Designing a nanobody against ribosomal protein uS10 from Puccinia triticina

The chemical problem at this site is how to meet a mixed surface, where a beta strand, a loop and a helix place charged groups, hydrophobic side chains and backbone close together. The target is the small ribosomal subunit protein uS10 domain-containing protein of Puccinia triticina, and the binder is a 124-residue nanobody. All structures and binding outcomes here are computed rather than measured.

Target sequence: MSYVAKGGEKDYEAGGLPPPKSHRIRITLTSKNVKALEKVCFDLVSRAKDKDLRVKGPVRLPTKRLTITTRKTPCGEGSKTWDRFEMKIHKRLIDLQSPAETVKQITSMSIEPGVEVEVTIAA

Starting nanobody: QVQLQESGGGLVQAGGSLRLSCAASGRDSILFTMGWFRQAPGKEREFVAAINLSTDSTYDADSVKGRFAISRDNAKNTVYLQMNSLKPEDTAVYYCAASGRLTIKTEPESYKYWGQGTQVTVSS

Modelled complex:
Amino acid sequence: MSYVAKGGEKDYEAGGLPPPKSHRIRITLTSKNVKALEKVCFDLVSRAKDKDLRVKGPVRLPTKRLTITTRKTPCGEGSKTWDRFEMKIHKRLIDLQSPAETVKQITSMSIEPGVEVEVTIAA
Amino acid sequence: QVQLQESGGGLVQAGGSLRLSCAASGRDSILFTMGWFRQAPGKEREFVAAINLSTDSTYDADSVKGRFAISRDNAKNTVYLQMNSLKPEDTAVYYCAASGRLTIKTEPESYKYWGQGTQVTVSS
């Protein structure tokens, strides 16, 4: 009988870990640069298909419009007109059925500047 | 869901050092970014430092650059904030934050998960 009977086995993995659970994973991509956005989407879908994953998308979501409104004249007295500057933020979704580790592998890539990528686990 | 637990806060003299820890637990989320924010009384929550969990790239706020260093322990799913050359201005509640974004963001709104905070007080 060991003098250090119990503690060692709790610190020790006696076999393999359970198989990784597959999750429904949503990758959300946004960018003002639609070409860069499409390139990243294409690359992600391609890498997911190379891993034999179920892939849905990319799905286009409504484009967010950001506006900045200022007076047209510096003095602010003429007609009450405004300058309007608009920026479009494009958004895409990609859905995967994948273990978390596989998603980390797929997203381990060079992301085009200006593309924001967020990964979430859906129910 | 992710739960974040900070530790290591306390009282320290100006010029001293302190190391904060943040342990992340939970199996139903994927984290790519973790970092630290702080909030002094009467002020808005301020970005301090963050680390990309895939690349180990870090980003520090200008106010702490050269004095604070963020790092992580892959085996323990824990990030650390080493705070050196502490000043009274560093007194605040420090919050750990985490995100599934692949890039580091400095806005609090970009972080989905937050700890309860740990107090750091720098005297003198």

Numbering runs sequentially along each chain, with no antibody scheme. At the start, G100 and L102 in the binder's CDR3 pair backbone to backbone with target V119 and V117, while binder T103 and K105 engage target E116. In CDR1, I30 and F32 lie against the target's helix and strand. Each step changes the best design so far, called the template.

Step 1 makes T to R at position 103 and K to H at position 105 on the binder: predicted binding is up on the starting design. The threonine has a hydrogen bond to target E116, whereas the longer arginine forms a salt bridge there and hydrogen bonds to the backbone of target E112 and V115. Position 105 trades its salt bridge with E116 for a hydrogen bond. Neither change can be credited alone, and both enter the template.

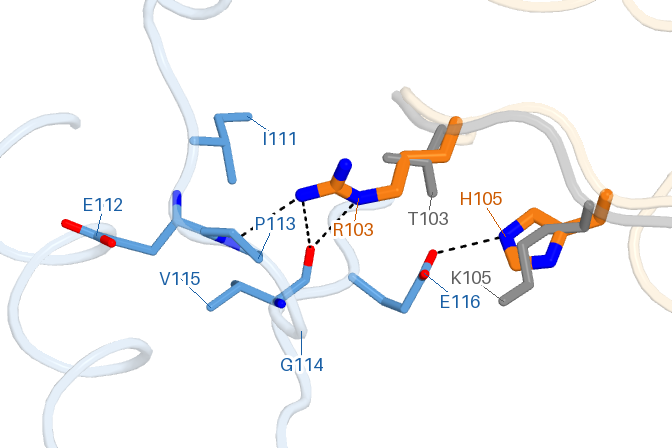
T to R at 103 and K to H at 105 beside target I111 through E116, with old side chains gray, new ones orange and target residues blue. In every panel, a dashed line is a polar contact in that particular model; the text follows the consensus of the predictions, so the two can differ.

In step 2, with F to L at position 32, modelled recognition of the target is better. The phenylalanine in the template touches target K104, T107 and V119, and leucine keeps only V119. However, binder S54 in CDR2 gains a hydrogen bond to target T107 and rests against S108, so the smaller side chain may let CDR2 settle closer. The gain comes even though binder D28 leaves target H23 and framework R72 approaches the like-charged target K104. L32 is carried forward.

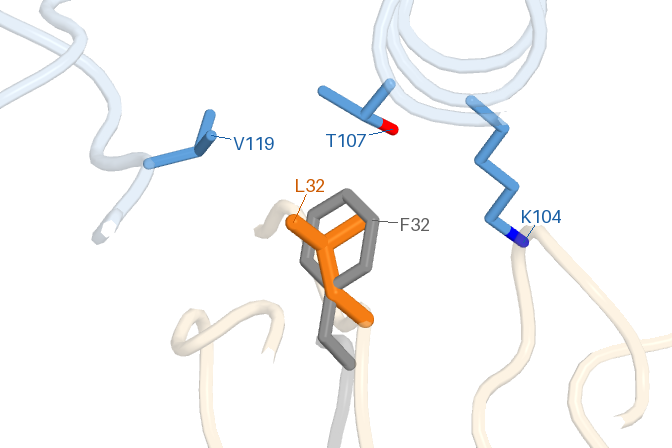
F to L at 32, with target K104, T107 and V119.

Step 3 combines L to I at position 31 with G to L at position 100, and predicted affinity stays about the same. Either residue at 31 in CDR1 only grazes target K104, and position 100 keeps its backbone bond to target V119. Binder R101 gains contact with target E116 and a salt bridge to E118, without evident benefit. The template stands.

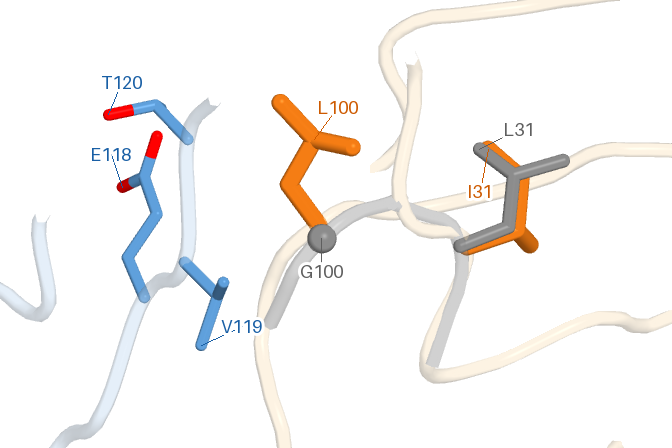
G to L at 100 and L to I at 31, with target E118, V119 and T120.

If the binder acquires D to A at position 28, as in step 4, the complex is expected to be less stable. This CDR1 aspartate only brushes target I121, and alanine has no lasting contact. Binder I30 also loses target A100 and picks up T120, which suggests an indirect effect on how the loop sits. D28 stays.

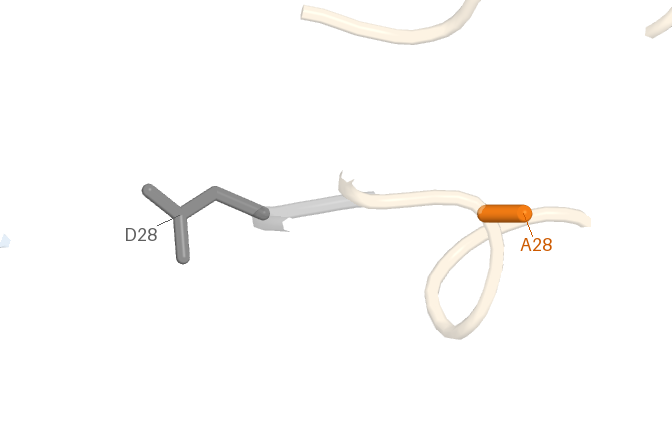
D to A at 28, with the old binder laid onto the new pose and no target residue near enough to draw.

Step 5, L to I at position 31 alone, is predicted to be neutral for binding. Both isomers make only marginal contact with target K104, so moving the branch point probably matters little. The template keeps L31.

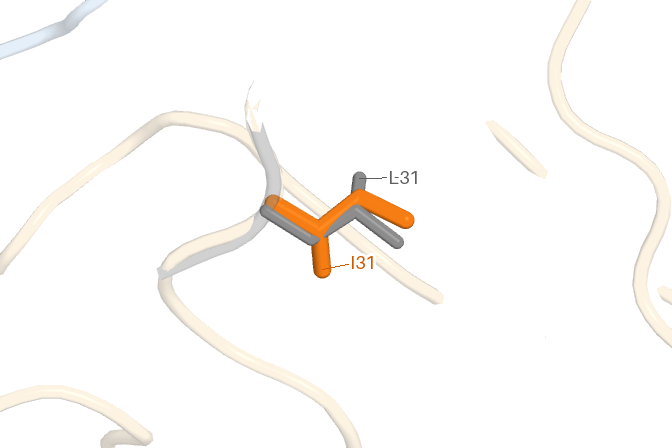
L to I at 31, with no target residue near enough to draw.

With R to M at position 103 in step 6, the modelled complex holds about as well as before. Methionine gives up the salt bridge to target E116 and the bonds to the E112 and V115 backbone, and leans on target I111 instead. Hydrophobic contact apparently makes up for the polar contacts lost. R103 remains.

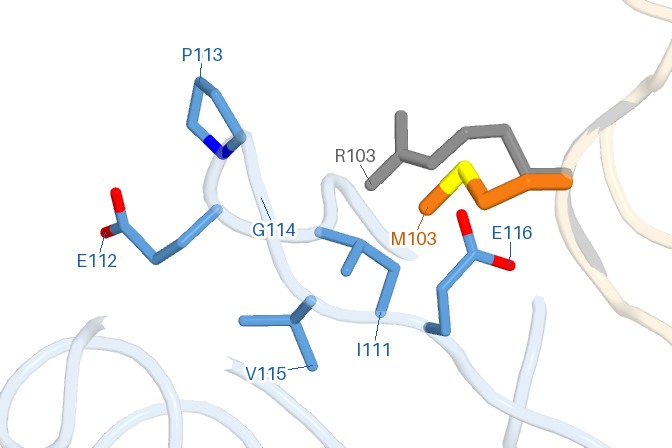
R to M at 103, with target I111 through E116.

Step 7 makes I to W at position 30: predicted binding falls far below the template's. Isoleucine nestles among target I25, A100, V103, V119 and I121, while tryptophan reaches only V119 and I121. The rigid indole is probably too large for this hydrophobic recess between helix and strands, and it is dropped.

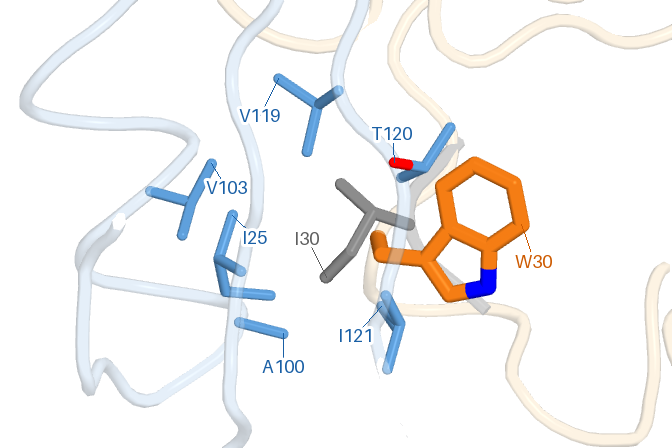
I to W at 30, with target I25, A100, V103, V119 and I121.

In step 8, with L to R at position 31 and L to S at position 102, computed recognition is much poorer. In the template, L31 is peripheral, while L102 lies against target T107, I111 and V117. The variant cannot be placed reliably, so its contacts are unknown. Losing the hydrophobic side chain at 102 is a plausible cause, but an arginine near target K104 could also hurt. Neither is kept.

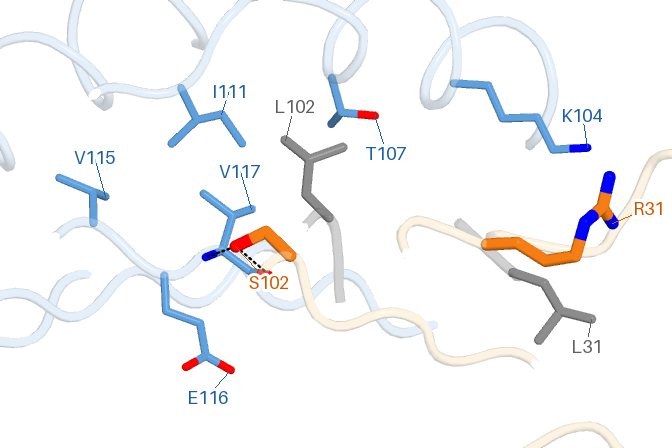
L to S at 102 and L to R at 31, with target K104, T107, I111 and V117.

Step 9 pairs D to Q at position 28 with T to E at position 55, and predicted affinity goes down. Q28 gains contact with target H23. In CDR2, T55 sits against target S108, whereas glutamate only skims S108 and M109. Either the looser fit there or the loss of D28 could be responsible, and the template is unchanged.

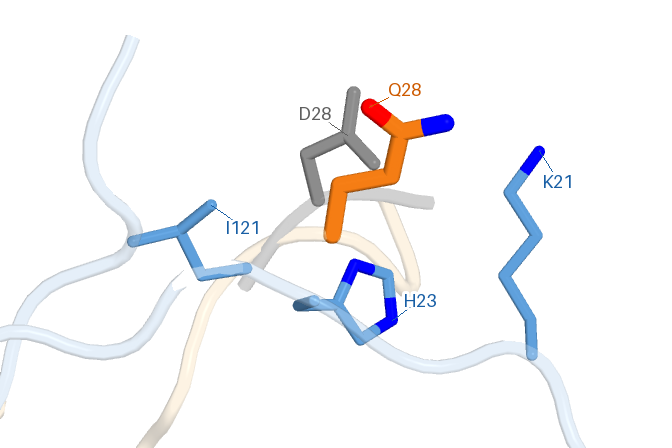
D to Q at 28, with target K21, H23 and I121.

Assuming the binder takes R to T at position 103 and H to K at position 105, as in step 10, the complex is predicted to be less stable. Lysine recovers its salt bridge with target E116, but threonine hardly reaches V115, E116 and V117, and the bonds to the target's loop backbone disappear. This reversal agrees with step 1, now with L32 present, so R103 and H105 stay.

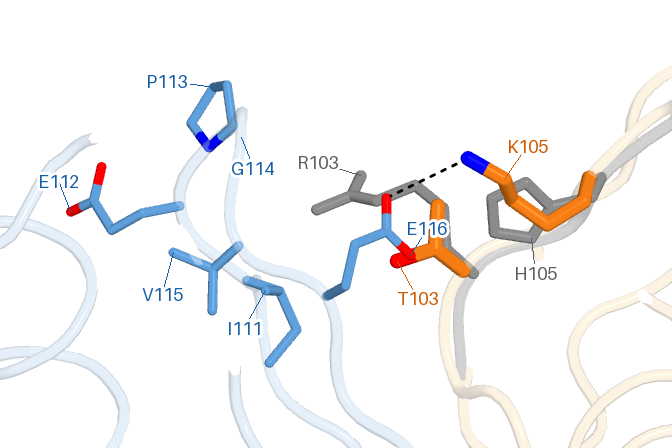
R to T at 103 and H to K at 105, with target I111 through E116.

Step 11, L to F at position 32 with R to E at position 103, is a large predicted loss for binding. E103 puts a negative charge beside target E116 in place of a salt bridge. F32 regains target K104 and T107, while binder S54 loses its bond to T107 and binder L102 loses target I111. Charge repulsion probably adds to the cost of undoing step 2, and both changes are discarded.

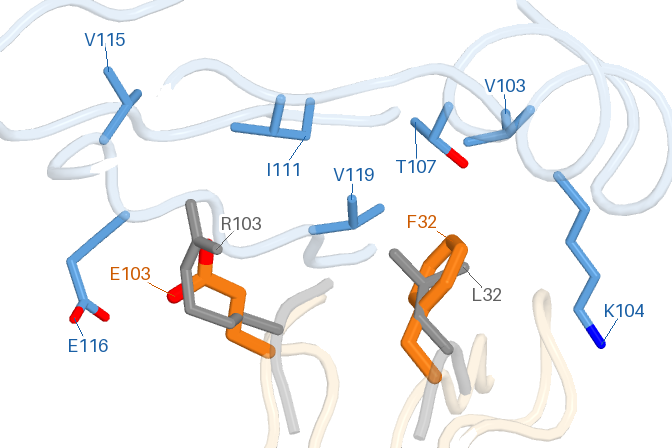
R to E at 103 and L to F at 32, with target K104, T107, I111, E116 and V119.

Owing to H to P at position 105 in step 12, the modelled complex weakens sharply. Histidine hydrogen bonds to target E116, and the proline variant yields no dependable pose. Proline cannot donate that bond and also restricts the backbone, so it may distort CDR3. H105 is retained.

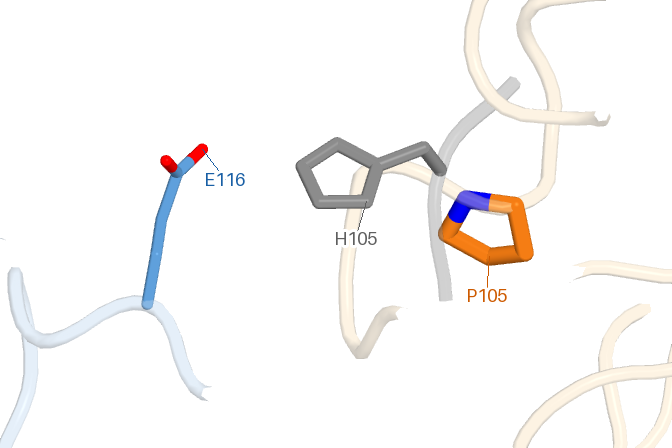
H to P at 105, with target E116.

Step 13 makes S to A at position 29 and G to L at position 100: predicted binding is up on the template. Position 29 in CDR1 still only grazes target I121, and L100 preserves the backbone bond to target V119. Binder R101 gains contact with target E116 and a salt bridge to E118, but it does so in step 3 too, so the contacts do not explain the improvement. Both changes join the template.

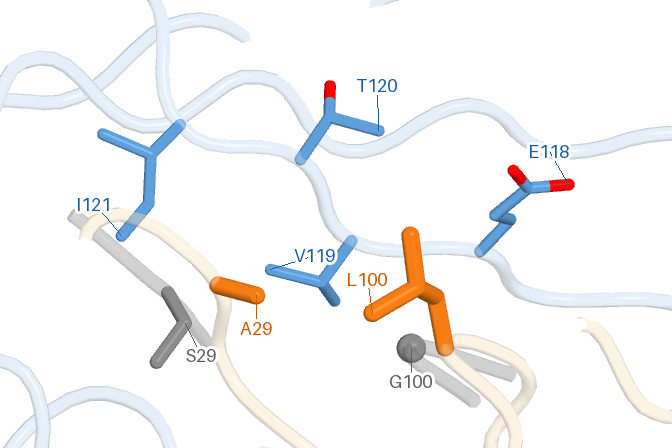
G to L at 100 and S to A at 29, with target E118 through I121.

In step 14, with D to Q at position 28 and T to E at position 55 on this new template, predicted recognition is poorer. Q28, like the aspartate, merely brushes target I121, and E55 again loosens the contact with target S108. The pair fares as in step 9 and is left out.

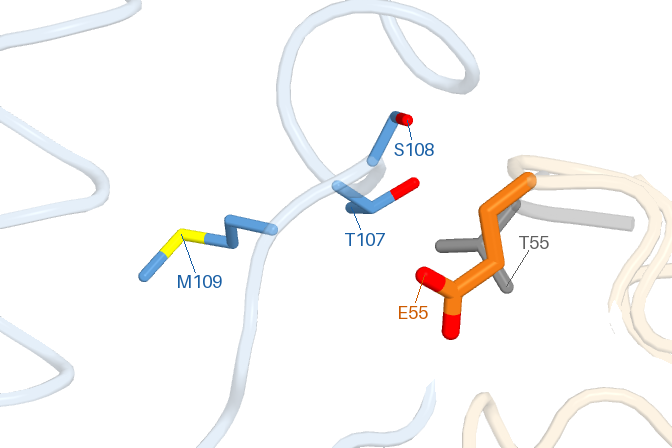
T to E at 55, with target T107, S108 and M109.

Step 15 combines A to F at position 29 with L to Y at position 100, and predicted affinity drops steeply. Y100 keeps the bond to target V119 and adds contact with T120, while F29 finds no steady partner. The pose shifts: binder D28 and L31 move onto the target strand, but I30 loses target V103 and I121, and L32 loses V119. One or both rings may push CDR1 out of its seat, and neither is adopted.

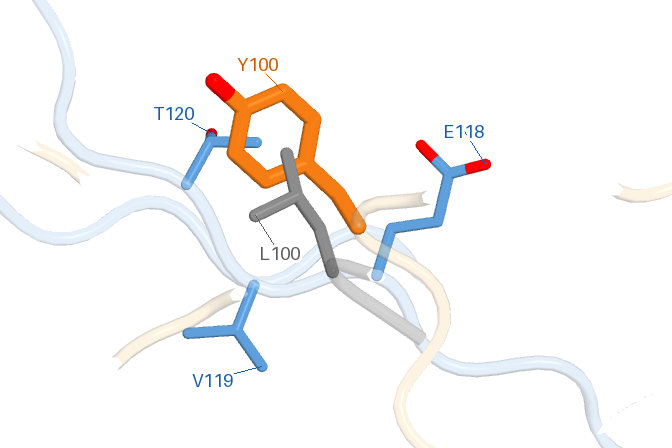
L to Y at 100, with target E118, V119 and T120.

The best design overall comes from step 13 and carries A29, L32, L100, R103 and H105. It is predicted to bind far better than the start, with moderate confidence in the modelled interface.

Final nanobody: QVQLQESGGGLVQAGGSLRLSCAASGRDAILLTMGWFRQAPGKEREFVAAINLSTDSTYDADSVKGRFAISRDNAKNTVYLQMNSLKPEDTAVYYCAASLRLRIHTEPESYKYWGQGTQVTVSS

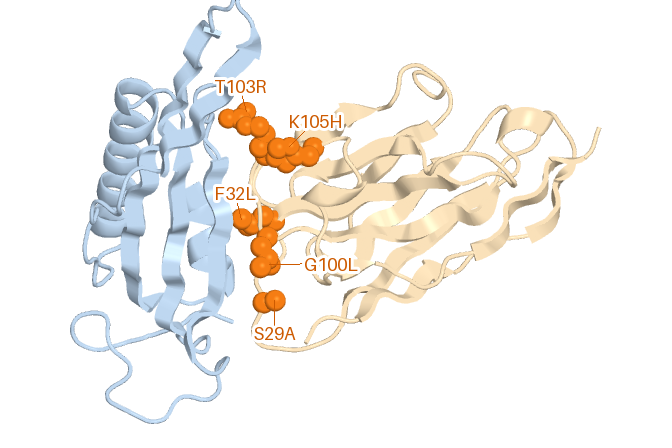
The whole final complex, target pale blue and binder pale orange, with side chains that differ from the start as orange spheres.

The predictions favor a binder whose backbone at 100 and 102 pairs with target V119 and V117, supported by aliphatic side chains: I30 in the hydrophobic recess, L32 on target V119, and L102 against target T107, I111 and V117. Binder R101 and H105 meet the target's acidic E118 and E116. Position 103 suits a long side chain, either arginine bonding to the target's loop backbone or methionine touching I111. The small polar S54 and T55 of CDR2 fit against target T107 and S108, and binder D28 appears worth keeping despite its scant contact. The predictions disfavor tryptophan at 30, phenylalanine at 32 and proline at 105. On the less direct evidence of paired changes, they also argue against glutamate at 55 or 103, arginine at 31 with serine at 102, and aromatic rings at 29 and 100 together.